A tryptophan on a helix near the end of the target chain lies among several side chains of the starting nanobody. The target is a DUF2267 domain-containing protein from unclassified Nitrospirota, and the sequence may cover just one domain. All structures and binding outcomes here come from computation, and none has been measured.

Target: MKYDDFAQFVKERTRFRSDEDANRAISSVIELLGQRISSSQAVDIAAALPPEVRPYLMQRVQTPEAEPFALEKFLSAVGERTGVDRAAAGEQARAVLSVVGEWLPREELRDTLAQLPNEMRGFFEWMKKAA

Starting nanobody: QVQLQESGGGLVQPGGSLRLSCAASGRTFRFYAMGWFRQAPGKGREFVASINAFGHSTDYTDSVKGRFTISRDNAKNTMYLQMNNLKPEDTATYYCARPDYLGGRGPGSVEFHWGQGTQVTVSS

Folding the sequences together gives this model.
């Protein structure tokens, strides 16, 4: 599927003022996701995602060894990169990660979620929580 | 906002079949995951089935696997639940749901738009 389709799904899931803002949210969230998963998982996800987002996913910065990952730190980083407050960063993260979660084959999503803290899983899997 | 309307419920004997439909208003249906939930009298609402926005990934609660099939037709803005081999324990009001991605602020806080429900009664 093409990047324009991916971006349109993201735009339907949050309020963006421009395509440039949506593209910035996509690149920021995907880059930060790439920093939280293994190199091999980043390669596997990159193969399933539009080519335009692959460079962001592959921009790896070594994360310090297993300290507790805080959702607030992730969202603060999103907000810094996109120039928005914490609430808007949360909306951007949900918009992008929910599309990633639905786009990925089931096995790739499962393997990705196994590498993320439990508090991050709700961005990808939310339907059963309605009950 | 979006309006969801279920149809296709009714009274059926054990072992019978029903097909539920959920019609969605507006032109954004194709961008959303959809789900079916049910609520028996005196009980909480429970998850039944879901289908992603792309139509290729589905999930089911264990008690309906192999008997129920969720599907969608984006051209018709409609989601379906084919229910085969119905059992008395399937008796409930069935609701369709669409997420409201704008309403949540974190991983566990997605809000949903709900239909009004359609009654399914499985009785001899």

Numbering runs sequentially along each chain, without an antibody scheme. The tryptophan is the target's Trp126. Every replacement is made in the binder and judged against the working design, the best one so far.

The first round makes p.Ser57Pro/p.Ser109Asp. Ser57 in CDR2 grazes the target's Arg106, and Ser109 in CDR3 grazes its Arg94. The pair is predicted to strengthen binding and enters the working design. Pro57 has no lasting contact and Asp109 only brushes Arg94, so the contacts do not explain the gain.

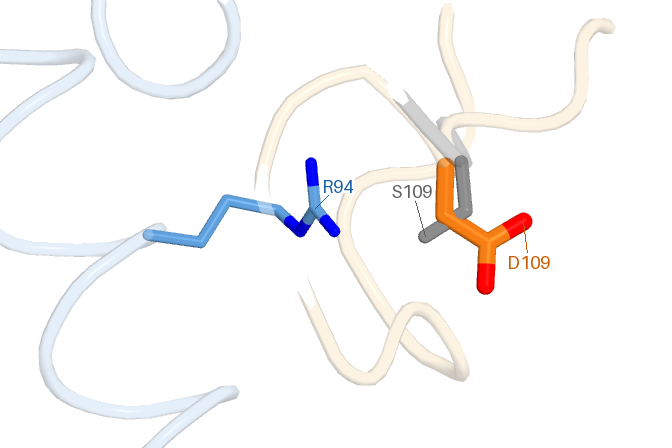
The p.Ser109Asp site with target Arg94, showing the old side chain in gray, the new in orange and the target in blue. The close-ups each come from a single predicted structure, whose polar contacts are dashed; only those that persist from model to model count as bonds in the text.

Round two tests p.Tyr32Ile/p.Phe54Val. Tyr32 in CDR1 lightly touches target Glu12, while Phe54 in CDR2 rests against target Met1, Phe9, Glu102 and Trp103. The combination is expected to hurt and is dropped. Ile32 loses steady contact, whereas Val54 keeps those neighbors and adds a backbone hydrogen bond to Glu102. This round alone cannot assign the loss.

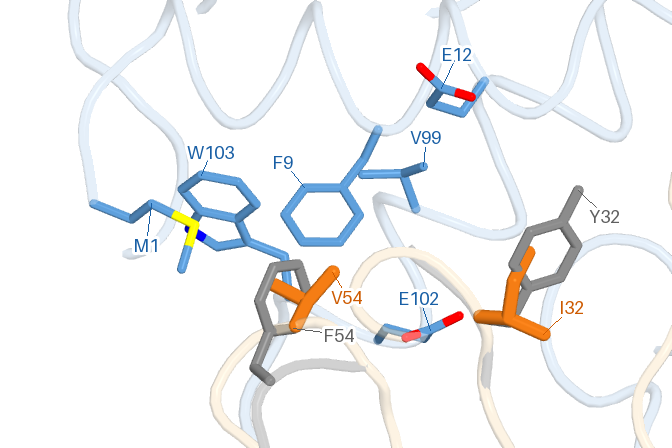
The p.Tyr32Ile/p.Phe54Val sites with target Phe9, Glu12, Glu102 and Trp103.

Next comes p.Arg105Trp/p.Asp109Trp in CDR3. Both old residues skim target Arg94, and Arg105 also skims Ala87 and Gly90. Binding is predicted to weaken. Trp105 lies against Ala87 and the Trp109 backbone hydrogen-bonds to Arg94, but these contacts may not repay putting bulky rings at formerly charged, probably exposed positions.

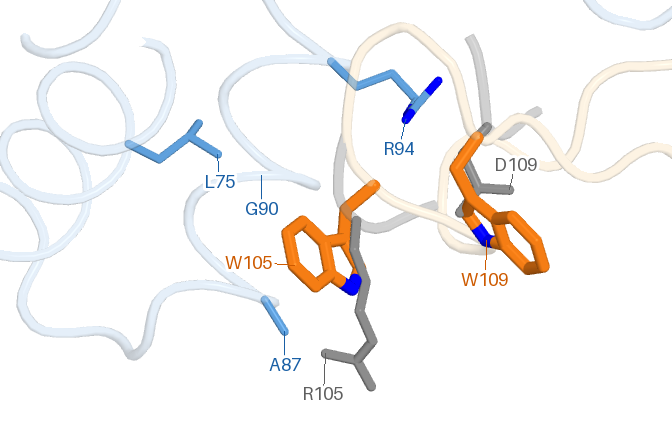
The p.Arg105Trp/p.Asp109Trp sites with target Ala87, Gly90 and Arg94.

In round four, p.Gly104Asn gives a side chain to a CDR3 glycine that just reaches target Glu91 and Arg94. Predicted binding is essentially unchanged, and the glycine stays. Asn104 merely brushes those residues and Gly90, which suggests there is room here that a small amide does not exploit.

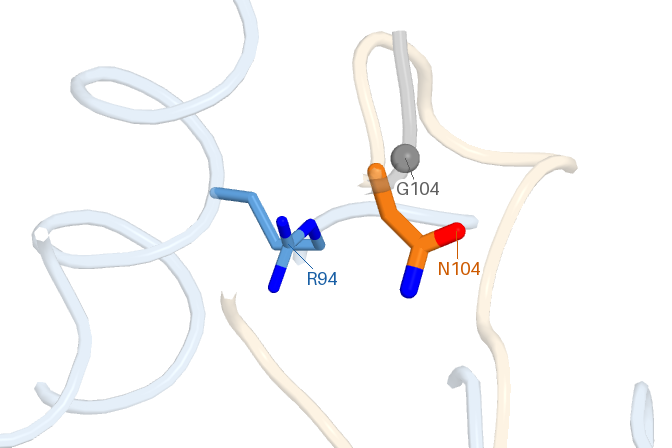
The p.Gly104Asn site with target Arg94.

Round five applies p.Tyr32Ile alone, removing the ring beside target Glu12. This is expected to hurt. Ile32 again finds no steady partner. In the starting model the tyrosine hydrogen-bonds to the Glu12 backbone, and isoleucine probably lacks the reach and polarity to substitute. This replacement could account for the loss in round two.

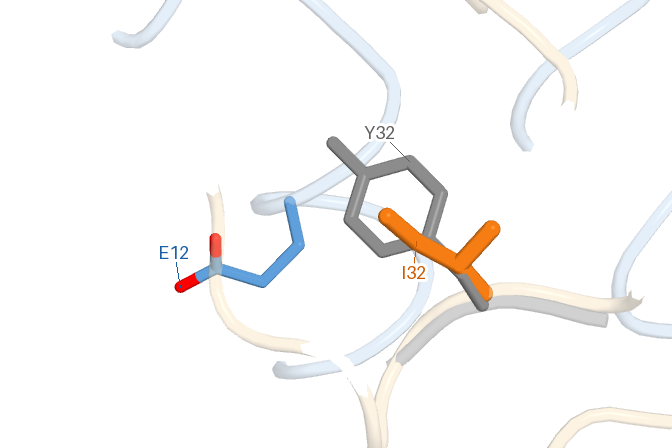
The p.Tyr32Ile site with target Glu12.

Round six combines p.Pro57Glu/p.Gly104Phe. Pro57 has no stable contact, and Gly104 lies at the fringe of target Glu91 and Arg94. Together they are predicted to strengthen binding, and both are carried forward. Glu57 forms a salt bridge with target Arg106. Phe104 settles against target Leu75, Gly90, Glu91 and Phe123, covering nonpolar surface that asparagine did not reach, and the binder's Gly103 gains a backbone hydrogen bond to Glu91. Charge pairing and ring burial are both plausible contributors, though their shares are unknown.

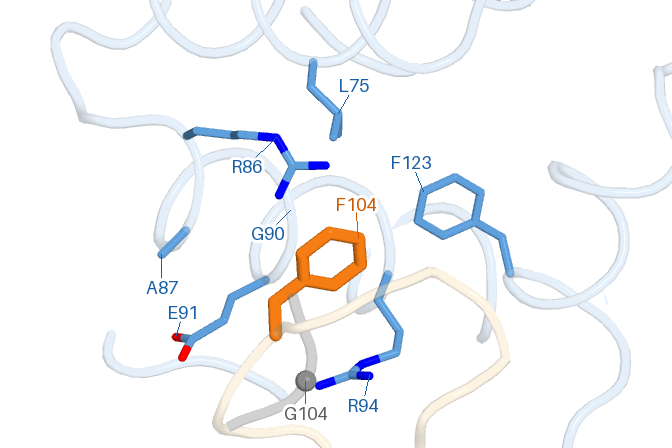
The p.Gly104Phe site with target Leu75, Gly90, Glu91 and Phe123.

Round seven turns to CDR3's Pro99, which sits against target Trp126, with p.Pro99Leu. Predicted binding weakens sharply. Leu99 still meets the tryptophan, but the binder's framework Phe37 loses its packing with target Met127 and Ala130. The compact, rigid proline probably sets a loop shape that lets the framework sit close.

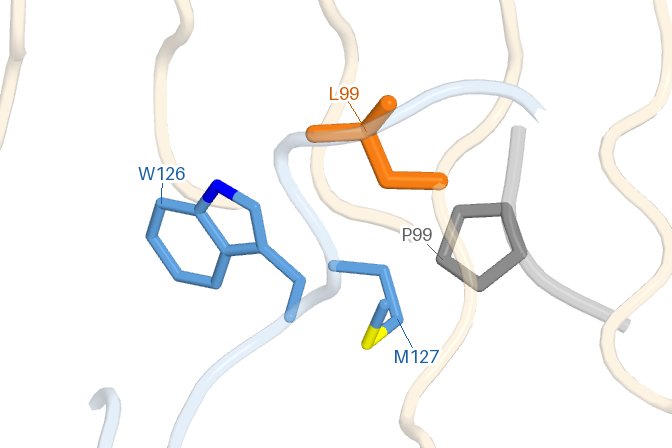
The p.Pro99Leu site with target Trp126 and Met127.

The eighth round is p.Phe54Leu/p.Pro107Asp. Phe54 contacts target Met1, Phe9, Glu102 and Trp103, and Pro107 in CDR3 covers target Leu71, Gly122 and Phe123. The pair is expected to hurt badly. Leu54 retains only Trp103, while Asp107 hardly reaches target Glu119 and Phe123. Both positions lose packing, and a carboxylate seems a poor match for the nonpolar patch under the proline.

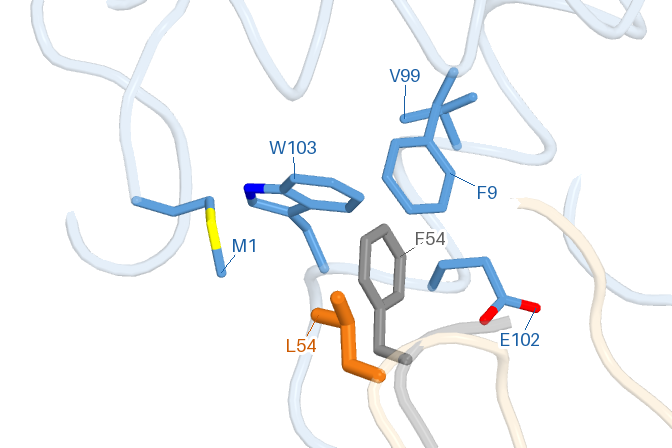
The p.Phe54Leu site with target Met1, Phe9, Glu102 and Trp103.

Round nine makes p.Ala33Asp/p.Met34Val in CDR1. Ala33 lightly touches target Arg13, Glu102, Trp126 and Met127, and Met34 grazes Met127. The change is predicted to weaken binding. Val34 behaves much like the methionine, while Asp33 packs against Met127 but brings its negative charge near Glu102. Repulsion may explain why the binder's Asn52 and Ala53 lose their hydrogen bonds to that glutamate.

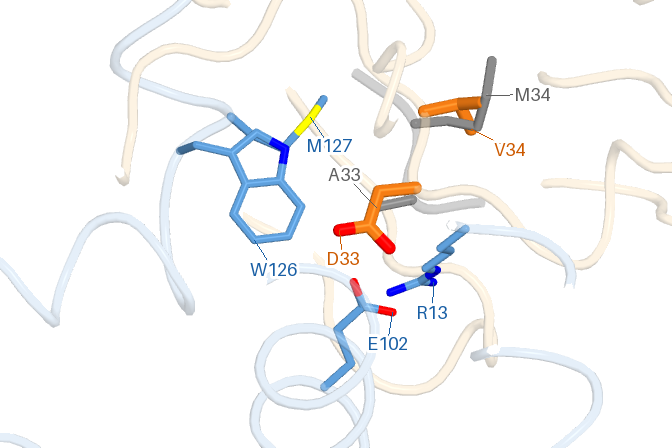
The p.Ala33Asp/p.Met34Val sites with target Arg13, Glu102, Trp126 and Met127.

Round ten tests p.Phe54Val by itself, shrinking the side chain that meets target Met1, Phe9, Glu102 and Trp103. It is expected to help and joins the working design. Val54 gives up Met1, keeps the others and makes a backbone hydrogen bond to Glu102, although the binder's Asn52 loses its own bond to that residue. The short, branched side chain may seat the backbone better than phenylalanine or leucine does. Its earlier pairing with Ile32 may have hidden this benefit.

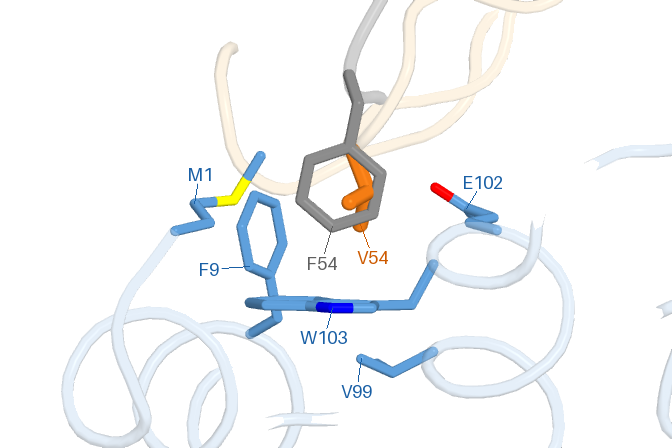
The p.Phe54Val site with target Met1, Phe9, Glu102 and Trp103.

In round eleven, p.Gly103Glu/p.Phe104Tyr alters adjacent CDR3 residues. The Gly103 backbone hydrogen-bonds to target Glu91 and Arg94, and Phe104 lies on target Leu75, Gly90 and Phe123. Weaker binding is predicted. Glu103 keeps only the Arg94 bond, and Tyr104 trades Leu75 for Glu91 and Arg94. An acid near Glu91 could be costly, as could a hydroxyl that draws the ring toward polar neighbors.

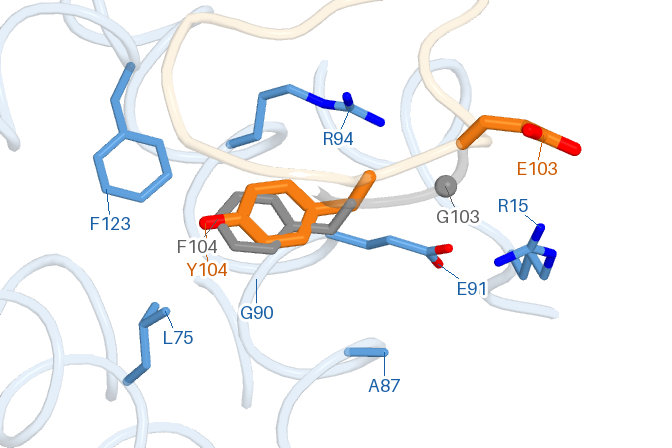
The p.Gly103Glu/p.Phe104Tyr sites with target Leu75, Glu91, Arg94 and Phe123.

Round twelve introduces p.Tyr101Ser. This CDR3 tyrosine packs against target Arg13 and Trp126, hydrogen-bonds to Arg13 and uses its backbone to bond to Arg94. The replacement is expected to hurt severely. Ser101 keeps the same partners, now bonding to the Arg13 backbone, but the binder's Val54 loses target Phe9 and Glu102. The large ring probably fills space that keeps the neighboring loops in position.

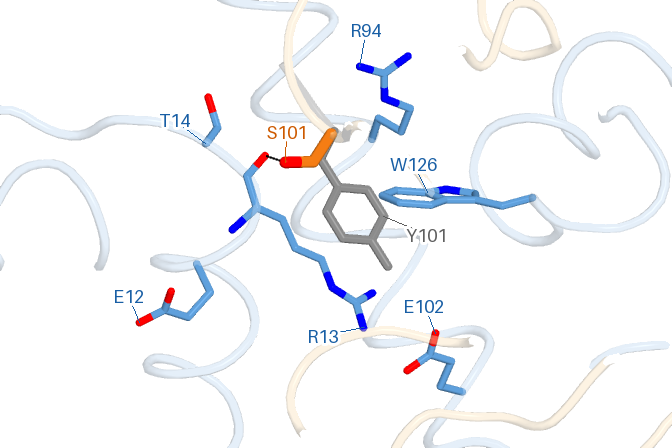
The p.Tyr101Ser site with target Arg13, Arg94 and Trp126.

Round thirteen, p.Val110Arg, concerns a CDR3 valine lodged against target Arg94 and Trp126. Binding is predicted to weaken greatly. Arg110 keeps Trp126 but leaves Arg94 for target Lys129, and the binder's Val54 loses Glu102 and Trp103. A long cation likely fits poorly between these basic residues and shifts the whole binder.

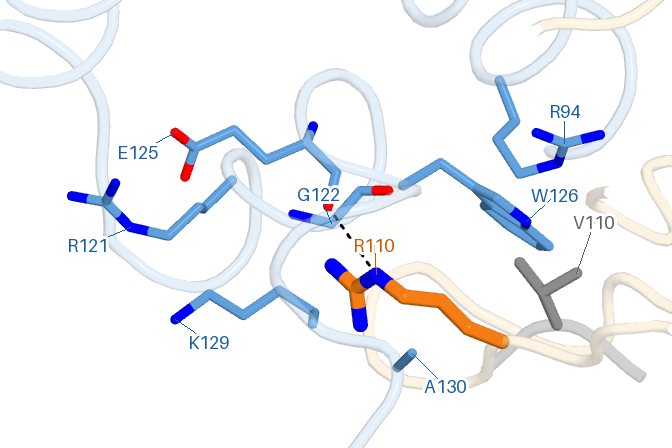
The p.Val110Arg site with target Arg94, Trp126 and Lys129.

Round fourteen pairs p.Val54Leu/p.Leu102Arg. Val54 touches target Phe9, Glu102 and Trp103, while the binder's Leu102 in CDR3 leans on target Thr14 and Arg15. This is expected to hurt. Leu54 loses both the packing and the backbone bond with Glu102, and Arg102 places a positive charge next to Arg15. Either could be responsible.

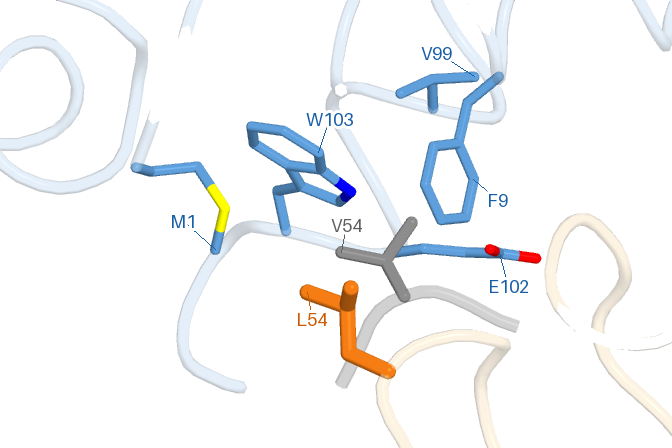
The p.Val54Leu site with target Phe9, Glu102 and Trp103.

In round fifteen, p.Pro99Ile/p.Gly103Gln changes the proline on target Trp126 and the glycine bonded to target Glu91 and Arg94. Predicted binding is far weaker. The variant cannot be placed on the target with confidence, so its contacts are unknown. Proline and glycine both have unusual backbone preferences, and losing them may disturb the shape of CDR3.

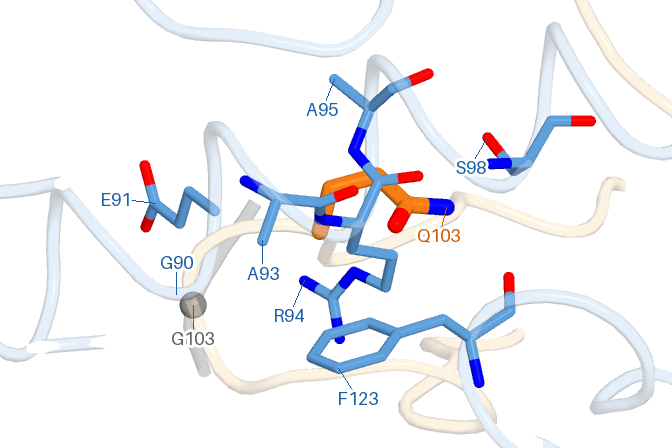
The p.Gly103Gln site, with the variant laid onto the working design's pose, beside target Gly90, Glu91 and Arg94.

Round sixteen restores starting residues with p.Val54Phe/p.Phe104Gly. Val54 contacts target Phe9, Glu102 and Trp103, and Phe104 covers target Leu75, Gly90 and Phe123. The reversal is expected to hurt greatly. Phe54 regains Met1 but lacks the backbone bond to Glu102. Gly104 offers only a backbone bond to target Arg94, and the binder's Gly103 loses its bond to Glu91. Valine's advantage is already known from round ten, and uncovering the nonpolar patch probably adds to the loss.

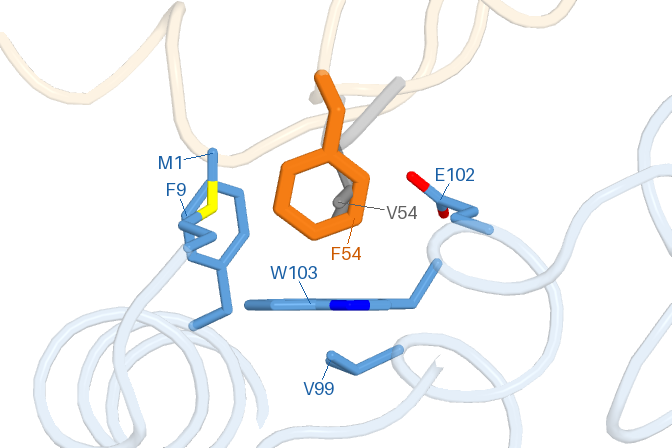
The p.Val54Phe site with target Met1, Phe9, Glu102 and Trp103.

The best design overall is the one from round ten, carrying p.Phe54Val/p.Ser57Glu/p.Gly104Phe/p.Ser109Asp relative to the start. It is predicted to bind far more strongly than the starting nanobody, and its modelled interface is confident.

Final nanobody: QVQLQESGGGLVQPGGSLRLSCAASGRTFRFYAMGWFRQAPGKGREFVASINAVGHETDYTDSVKGRFTISRDNAKNTMYLQMNNLKPEDTATYYCARPDYLGFRGPGDVEFHWGQGTQVTVSS

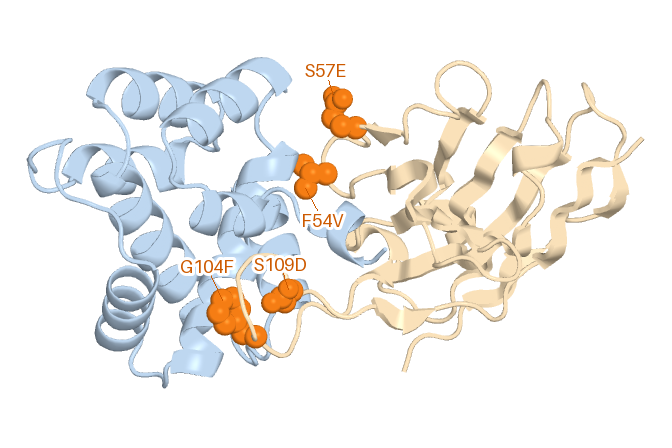
The final complex, with the target in pale blue, the binder in pale orange and side chains that differ from the start as orange spheres.

The predictions favor a binder that surrounds target Trp126 with a rigid Pro99, an aromatic Tyr101 and a small nonpolar Val110. The binder's Phe37, Phe47, Phe112 and Trp114, none of which was varied, extend this cover along the target's Met127 to Ala131 stretch. Around target Leu71, Leu75 and Phe123, the favored arrangement is Phe104 and Pro107, with Gly103 offering backbone hydrogen bonds to Glu91 and Arg94.

Elsewhere the models prefer a short, branched Val54 beside target Phe9, Glu102 and Trp103, and a Tyr32 able to reach target Glu12. Acidic Glu57 and Asp59 complement target Arg106 and Lys128. The predictions argue against replacing Pro99, shrinking Tyr101 or putting arginine at binder position 110. With less certainty, because these replacements came in pairs, they also discourage acids at binder positions 33, 103 and 107, arginine at 102, leucine at 54 and tryptophans at 105 and 109.